Biochemist: The target is the flagellar protein FliT from Aliamphritea: MIDALRKILQLSEQILEAAEAQNWQAVETLQQQRELASEETKLTDVPQDKDTSLQAEDLIRHISQIDEKSLVLIEANRQELIKEKLQSNKRNKMARAYQNQPKY

The starting nanobody, numbered sequentially along its chain: EVQLVESGGGLVQAGGSLRLSCAASGFTSGIAITYWYRQAPGKEREWVAAIVSDGSTYYADSVKGRFTISRDNSKNTVYLQMNSLKPEDTAVYYCNVLARVGIGSYESYWGQGTQVTVSS

A model of the two together, with the target as the first chain:
């Protein structure tokens, strides 16, 4: 369990770094890798001693803090994509109008 | 019972200020993110500001330098201080909370909204 949580933490750090760099393709790829690592965690036993349980809680807290920042950046990008799509539709309307104008 | 109550909306002249509040109660899981959104008539809802659990803040470009999001943990309340208000800031403002329900899993809760009207 602890090794899987460390892998998830590393991937979560990479996702945040990619989101900060606006590398949305890398974000998507890294999210898929993190999902696979999360599935491996479901197959492992729950920690039975207190020291290992405290390590897991600490790792989960760090993962959550990083993920929160990534979620905000991803939401901000979704809003920018919506705005860009609306502007593209307006430009395409103008382009079609100019194509249909008589040039003679 | 989970409850979000927005307050502080109203009518204000351009250049004026308002402070919105979002009081949260009934959250047994930790609150991960609190957002402010707004929606003007006939427009899509847009995010305005966010505060995450470590206190880091984020803003939409249209409000940077004019709006400040903050949190008072003793009152379980998130604020949006809106300065230098413009007529285009006219909208219903919504509080949105993402509560943690697992690793990478969240539940979203919305308030009822508070009207902000900025007259020229």
């Amino acid at each position: 369990m602890i090794d899987a949580l460390r892998k998830i933490l590393q991937l979560s750090e990479q996702i945040l770094e990619a989101a900060e760099a606006q590398n949305w393709q890398a974000v998507e790829t890294l999210q898929q890798q993190r999902e696979l690592a999360s599935e491996e965690t479901k197959l492992t036993d729950v920690p039975q001693d207190k020291d290992t349980s405290l390590q897991a809680e600490d790792l989960i807290r760090h993962i959550s803090q990083i993920d929160e920042k990534s979620l905000v950046l991803i939401e901000a990008n979704r809003q920018e994509l919506i705005k860009e799509k609306l502007q593209s539709n307006k430009r395409n309307k103008m382009a079609r109008a100019y194509q249909n104008q008589p040039k003679y | 019972e989970v409850q979000l109550v927005e307050s502080g909306g109203g009518l204000v002249q351009a250049g004026g200020s308002l402070r919105l509040s979002c009081a949260a109660s009934g959250f047994t899981s930790g609150i991960a993110i609190t957002y402010w959104y707004r929606q003007a008539p006939g427009k899509e809802r847009e995010w305005v500001a966010a505060i995450v659990s470590d206190g880091s803040t984020y803003y939409a470009d249209s409000v940077k330098g004019r709006f400040t999001i903050s949190r008072d943990n003793s009152k379980n309340t998130v604020y949006l201080q809106m300065n230098s208000l413009k007529p285009e800031d006219t909208a219903v403002y919504y509080c949105n909370v993402l509560a943690r329900v697992g690793i990478g899993s969240y539940e979203s809760y919305w308030g009822q909204g508070t009207q902000v009207t900025v007259s020229s």

Structural biologist: Every structure and binding outcome here is computed, not measured.

Biochemist: The first round puts tryptophan in place of the binder's Tyr35 and phenylalanine in place of its Arg100. Is the prediction affinity-enhancing, affinity-reducing or neutral?

Structural biologist: Strongly affinity-reducing, with no reliable pose predicted. Tyr35 in CDR1 rests against the target's Val72, while Arg100 in CDR3 touches target Ser64 and forms a salt bridge with target Glu68. Added bulk or lost charge could be responsible.

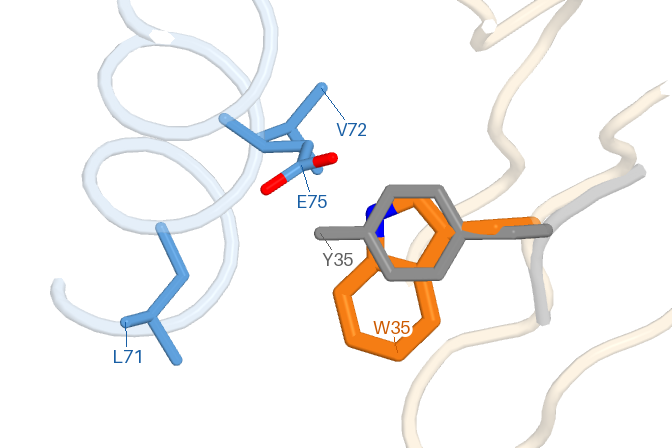
Tryptophan in place of Tyr35, overlaid on the earlier pose near Leu71, Val72 and Glu75, with the old side chain gray, the new orange and target residues blue. Here and below, any dashes link polar atoms that lie close in one sampled model; the text counts only contacts that most of the models share.

Biochemist: Does phenylalanine in place of the binder's Tyr106 damage binding?

Structural biologist: It does; predicted binding suffers badly, and the pose becomes uncertain. This CDR3 tyrosine hydrogen-bonds to the target's Asp67 and lies against its Leu71. Phenylalanine lacks only the hydroxyl, which suggests that bond matters.

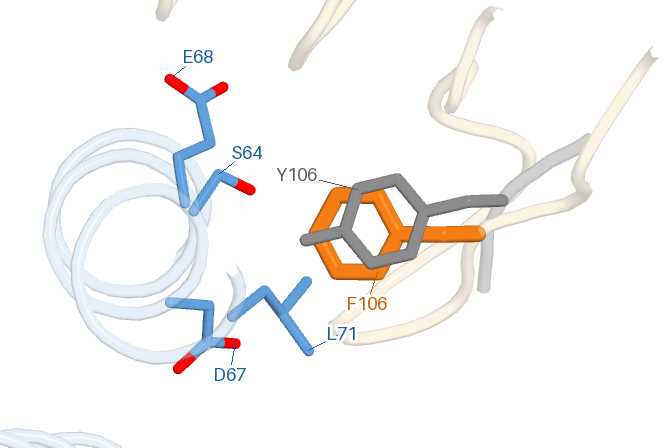
Phenylalanine in place of Tyr106, near target Asp67 and Leu71.

Biochemist: True or false: isoleucine in place of the binder's Ala50, with valine in place of Tyr106, would favor binding.

Structural biologist: False; predicted binding falls steeply, with no dependable pose. Ala50 in CDR2 meets target Val72, where isoleucine may not fit, and valine offers neither the tyrosine's reach nor its hydroxyl.

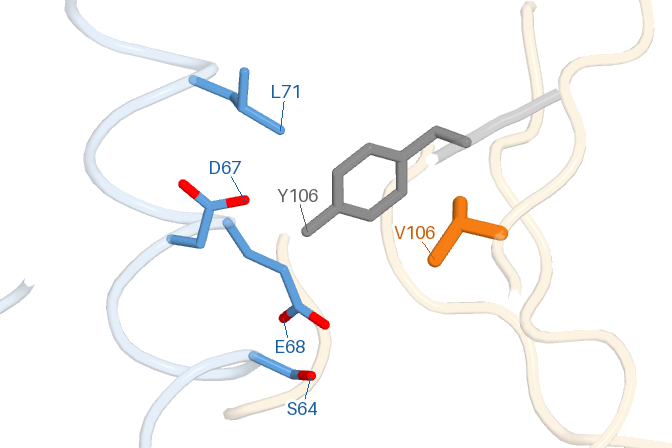
Valine in place of Tyr106, overlaid on the earlier pose near target Asp67 and Leu71.

Biochemist: Would tyrosine in place of Ala50 and isoleucine in place of Val52 make the binder worse or better?

Structural biologist: Much worse, the prediction says, and it settles on no pose. These CDR2 residues touch the target's Val72 and Glu68, respectively. Enlarging both may crowd the target helix.

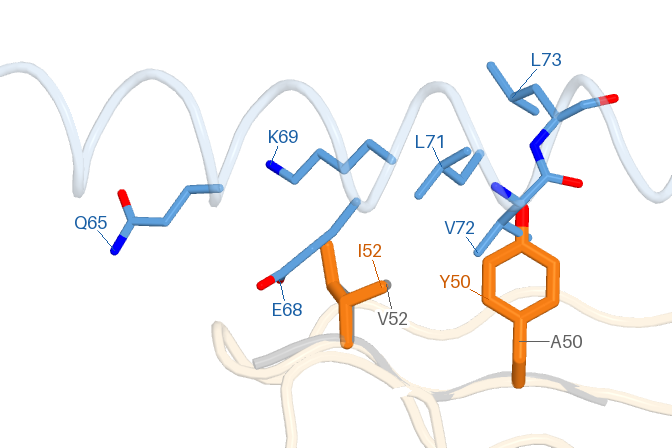
Tyrosine in place of Ala50 and isoleucine in place of Val52, overlaid on the earlier pose near target Glu68 and Val72.

Biochemist: Is binding lower or higher with tryptophan in place of the binder's Asp54 and leucine in place of Arg100?

Structural biologist: Far lower in the model, with no trustworthy pose. Asp54 in CDR2 pairs with target Lys69, and Arg100 with target Glu68. Neither hydrophobic replacement can form a salt bridge, though their separate costs are unknown.

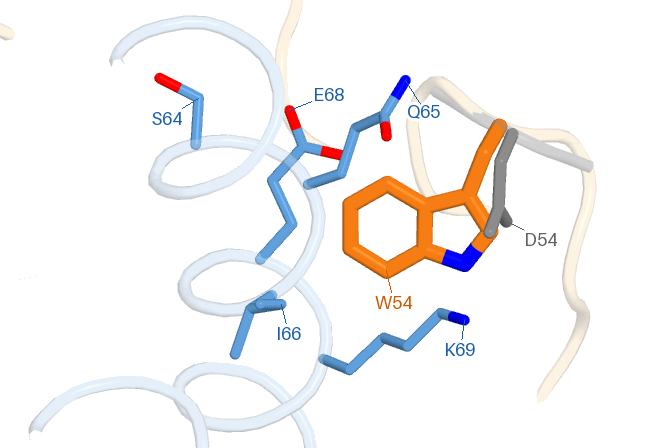
Tryptophan in place of Asp54, overlaid on the earlier pose near target Glu68 and Lys69.

Biochemist: How would you categorise threonine in place of the binder's Val52?

Structural biologist: Affinity-neutral, as predicted. Threonine has much the same shape and still touches target Glu68. Elsewhere, the binder's Ile103 gains contact with target Ile8, while Asp54 loses its salt bridge, so that bridge may be dispensable. Nothing is carried forward.

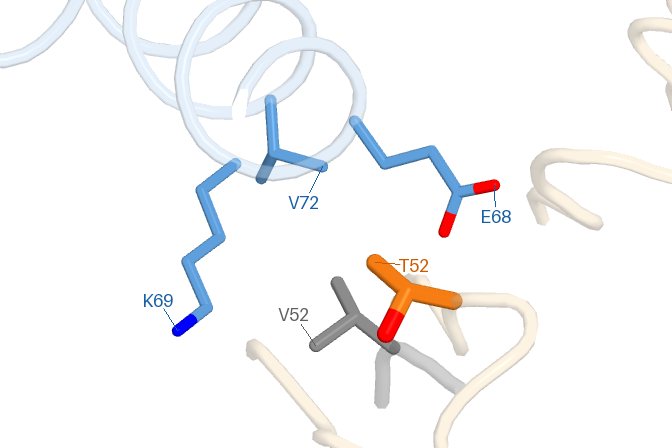
Threonine in place of Val52, near target Glu68, Lys69 and Val72.

Biochemist: Does histidine in place of the binder's Tyr58 hurt binding?

Structural biologist: It does, severely, in the prediction, and no convincing pose remains. This CDR2 tyrosine spans the target's Lys69, Val72 and Leu73. A smaller, more polar ring probably covers that largely hydrophobic patch poorly.

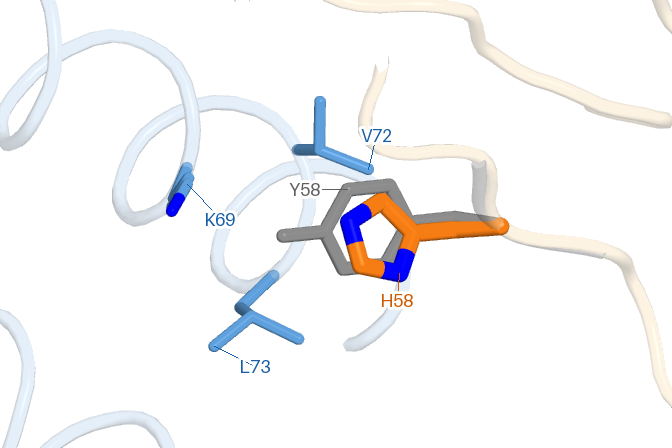
Histidine in place of Tyr58, overlaid on the earlier pose near target Lys69, Val72 and Leu73.

Biochemist: True or false: phenylalanine in place of the binder's Ala32, with histidine in place of Ser56, would help.

Structural biologist: False; binding is predicted to be far weaker, with the pose unresolved. Ala32 in CDR1 sits against target Glu68, possibly leaving no room for a ring. Ser56 in CDR2 only grazes target Lys69, but its change could contribute too.

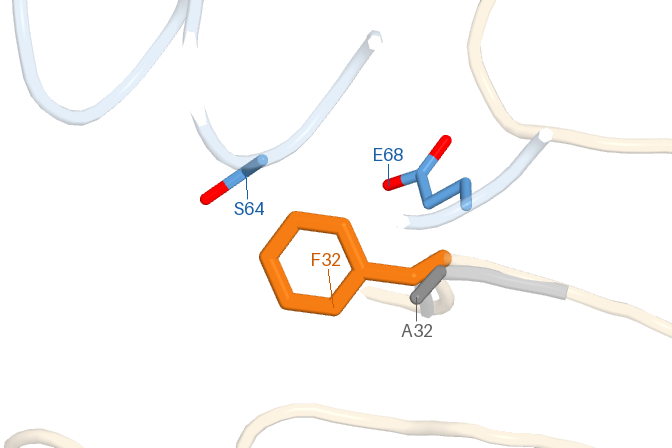
Phenylalanine in place of Ala32, overlaid on the earlier pose near target Ser64 and Glu68.

Biochemist: Would lysine in place of Ile33 make the binder worse or better?

Structural biologist: Much worse by prediction, with no credible pose. Ile33 in CDR1 nestles against the target's Glu68, Leu71 and Val72. Despite the nearby acid, burying a charge beside those two hydrophobic residues is probably costly.

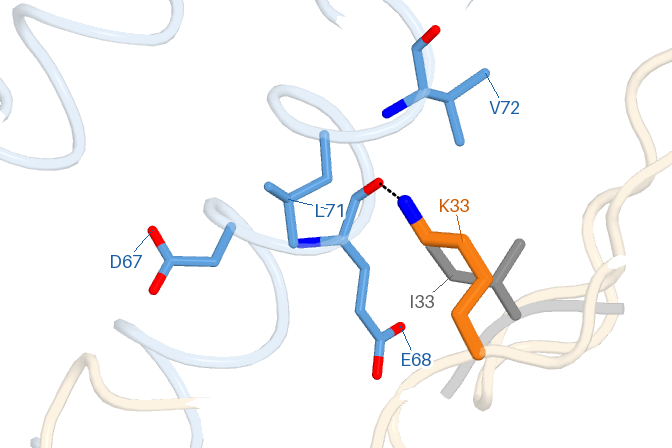
Lysine in place of Ile33, near target Glu68, Leu71 and Val72.

Biochemist: Is binding lower or higher with valine in place of the binder's Tyr58 and arginine in place of Tyr106?

Structural biologist: Lower, as modelled. Valine keeps target Val72 but loses Lys69 and Leu73. Arginine trades the target's Asp67 and Leu71 for a hydrogen bond to its Ser64 backbone and a salt bridge with Glu68. On the binder, Val52 picks up target Val72, Tyr35 loses it, and Ser53 loses its backbone hydrogen bond to Glu68. The gains apparently cannot cover the losses.

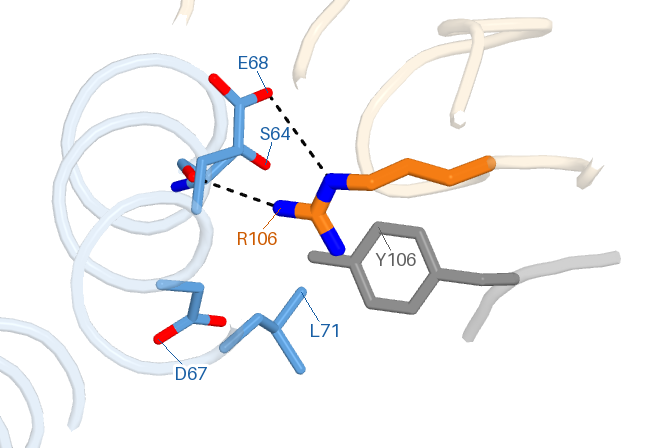
Arginine in place of Tyr106, near target Ser64, Asp67, Glu68 and Leu71.

Biochemist: Which category fits leucine in place of the binder's Ile103?

Structural biologist: Affinity-enhancing, the prediction says. This CDR3 residue shifts its contact from target Ile60 to Ile63. Leucine is equally hydrophobic but branches farther from the backbone, which may suit that surface. This becomes the best design so far.

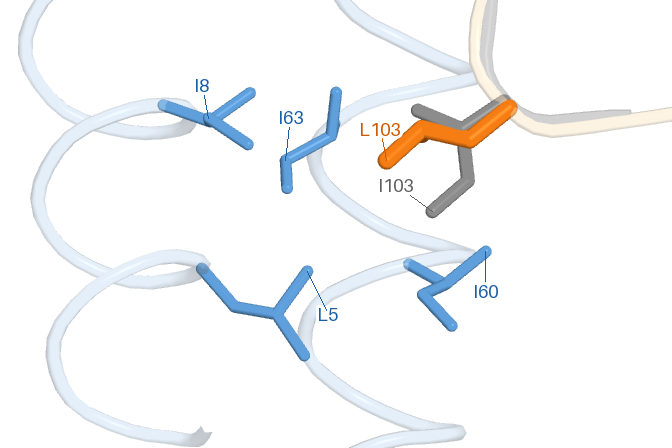
Leucine in place of Ile103, near target Leu5, Ile8, Ile60 and Ile63.

Biochemist: Building on that, does threonine in place of the binder's Ser105 damage binding?

Structural biologist: It doesn't; predicted binding is stable. Neither side chain makes a lasting target contact from this CDR3 position, so serine stays.

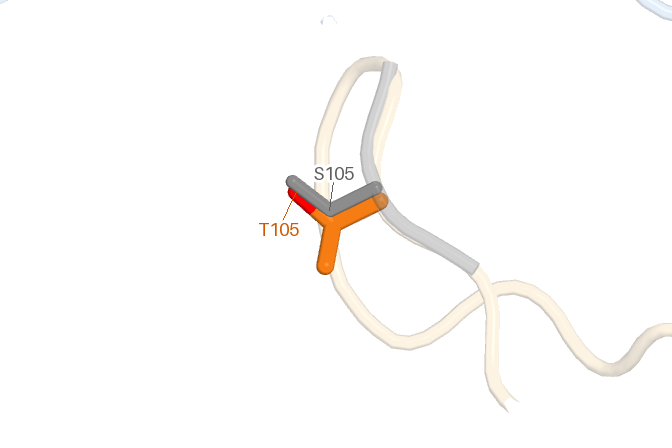
Threonine in place of Ser105, with no target residue close enough to draw.

Biochemist: True or false: leucine in place of the binder's Arg100, with aspartate in place of Tyr106, would favor binding.

Structural biologist: False; the model strongly disfavors it and finds no firm pose. Leucine cannot pair with target Glu68, and aspartate replaces a hydrogen-bond donor with a charge that target Asp67 may repel.

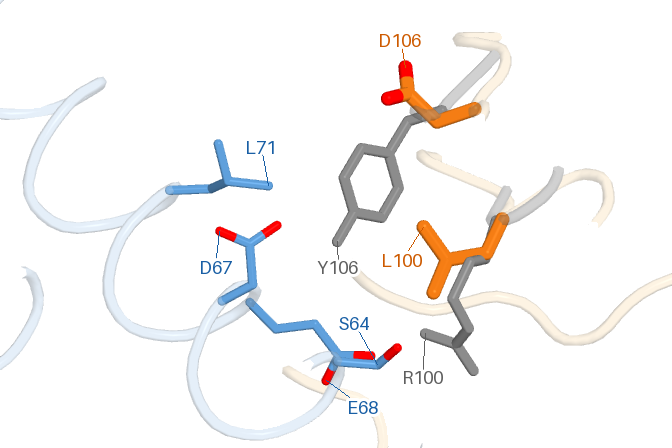
Leucine in place of Arg100 and aspartate in place of Tyr106, overlaid on the earlier pose near target Asp67 and Glu68.

Biochemist: Would leucine in place of Tyr35 and phenylalanine in place of Tyr106 make the binder worse or better?

Structural biologist: Worse in the prediction, and the pose shifts. Tyr35 now reaches target Val72 and Glu75, whereas leucine holds no steady contact. Phenylalanine keeps target Leu71 but loses the bond to Asp67. So a pose can survive without that hydroxyl, at least in this combination.

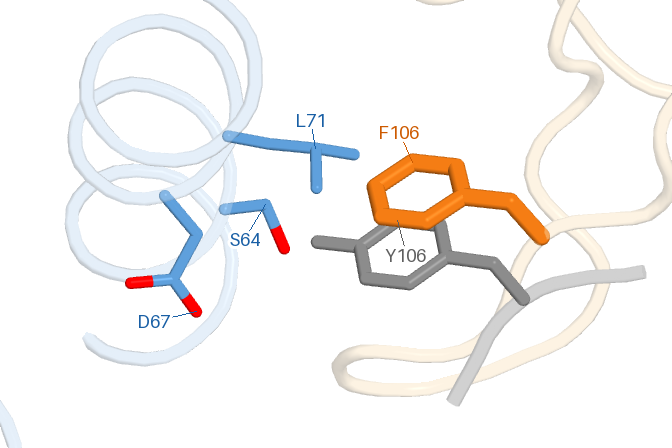
Phenylalanine in place of Tyr106, near target Ser64, Asp67 and Leu71.

Biochemist: Is binding lower or higher with serine in place of the binder's Ala32 and valine in place of Ala99?

Structural biologist: Higher, as computed. Serine stays against target Glu68 and adds a hydrogen bond to it, while the binder's Arg100 gains one to target Ser64. Position 99 in CDR3 has no steady target contact before or after, but could influence the loop, so neither change earns sole credit. Both join Leu103 in the best design so far.

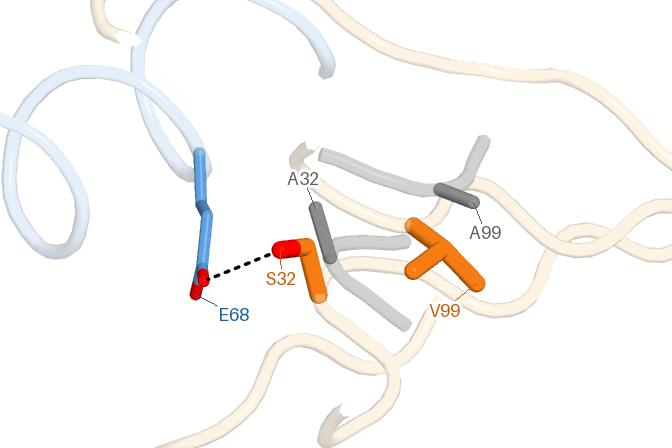
Serine in place of Ala32 and valine in place of Ala99, shown with target Glu68.

Biochemist: How do you categorise isoleucine in place of the binder's Val52, with histidine in place of Tyr58?

Structural biologist: Sharply affinity-reducing in the model. Isoleucine keeps valine's current contacts with target Glu68 and Lys69, but histidine retains only Val72, losing Lys69 and Leu73. The binder's Leu103 gains target Ile8, and Arg100 no longer rests against Ser64. Histidine's earlier result alone makes it the likelier cause.

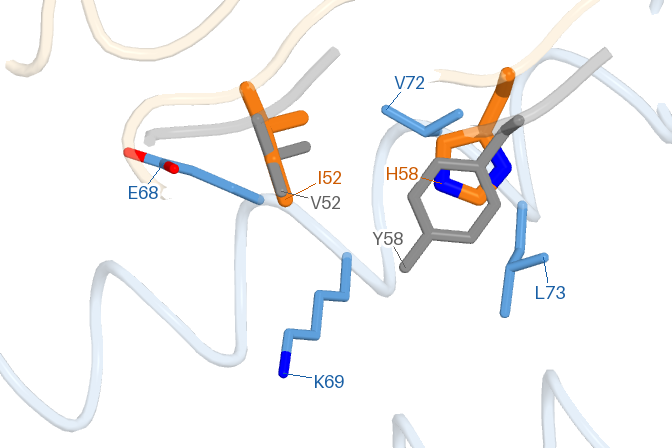
Isoleucine in place of Val52 and histidine in place of Tyr58, near target Glu68, Lys69, Val72 and Leu73.

Biochemist: Do isoleucine in place of the binder's Tyr35 and arginine in place of Val52 damage binding?

Structural biologist: They do; predicted binding suffers greatly, with no reliable pose. Isoleucine may fall short of target Val72 and Glu75, while arginine brings bulk and positive charge beside target Lys69.

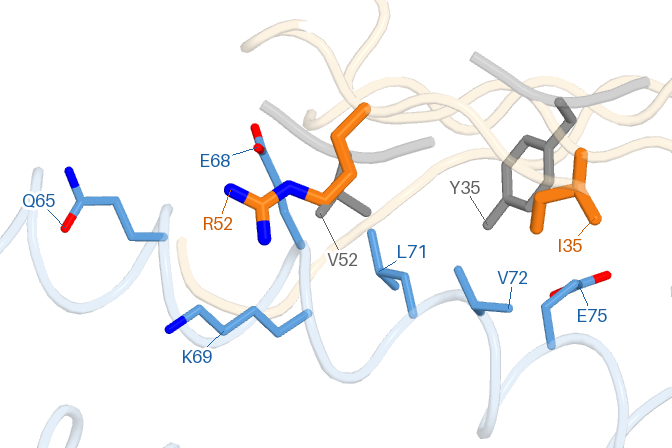
Isoleucine in place of Tyr35 and arginine in place of Val52, near target Glu68, Lys69, Val72 and Glu75.

Biochemist: True or false: tryptophan in place of the binder's Ser53 would favor binding.

Structural biologist: False; it is expected to disfavor binding heavily. This CDR2 serine hydrogen-bonds to target Glu68 through both backbone and side chain. Tryptophan loses those bonds and only brushes the glutamate.

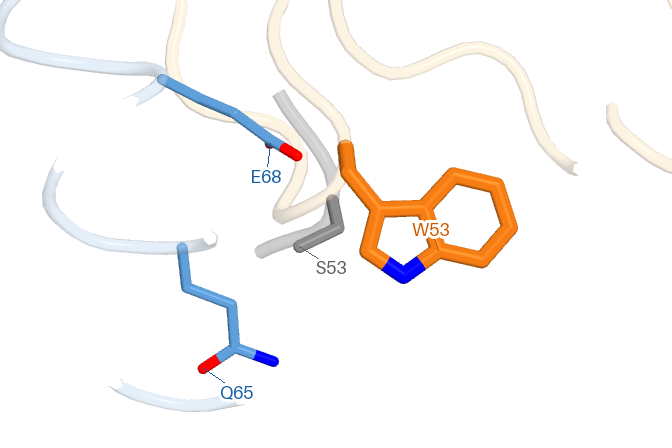
Tryptophan in place of Ser53, near target Gln65 and Glu68.

Biochemist: Would leucine in place of Ser53 and tyrosine in place of Ser56 make the binder worse or better?

Structural biologist: Worse, by prediction. Leucine keeps the backbone bond to target Glu68 but has no hydroxyl to offer. Tyrosine makes fuller contact with target Lys69 than serine does, apparently without compensating.

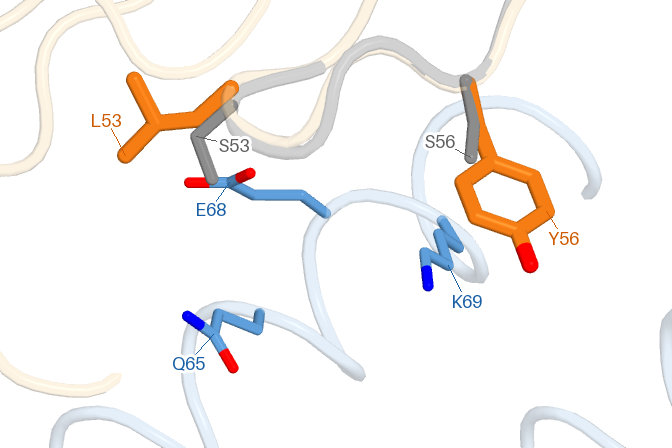
Leucine in place of Ser53 and tyrosine in place of Ser56, near target Gln65, Glu68 and Lys69.

Biochemist: Which design is best overall?

Structural biologist: The one with Ser32, Val99 and Leu103. It is predicted to bind far better than the start, with moderate confidence in its interface: EVQLVESGGGLVQAGGSLRLSCAASGFTSGISITYWYRQAPGKEREWVAAIVSDGSTYYADSVKGRFTISRDNSKNTVYLQMNSLKPEDTAVYYCNVLVRVGLGSYESYWGQGTQVTVSS

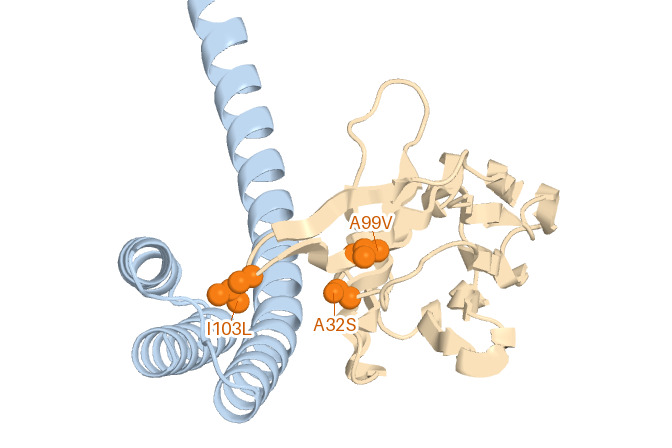
The final complex, with the target pale blue, the binder pale orange and the changed side chains as orange spheres.

Biochemist: What does this target want from a binder?

Structural biologist: The predictions favor small hydrogen-bonding side chains around target Glu68, supplied by the binder's Ser32 and Ser53. Around target Val72, they favor close hydrophobic cover from Ile33, Ala50 and the rings of Tyr35 and Tyr58. In CDR3, they favor leucine at 103 against target Ile63, and tyrosine at 106 for both Asp67 and Leu71. Arg100 ends up bonded to target Ser64 without its original salt bridge, and is replaced only alongside other changes, so its own worth is uncertain.

The binder's framework residues Tyr37 and Trp47 meet the helix around target Glu75, and its Asp54 pairs with Lys69. Its Asp61 lies near the like-charged target Glu80, an untested possible liability.

The predictions argue against lysine at binder position 33, bulky hydrophobic groups at 53, and giving up the tyrosines at 58 or 106. Less certainly, because the evidence comes from paired changes, they discourage replacing Tyr35 or adding much bulk at 32, 50 or 52.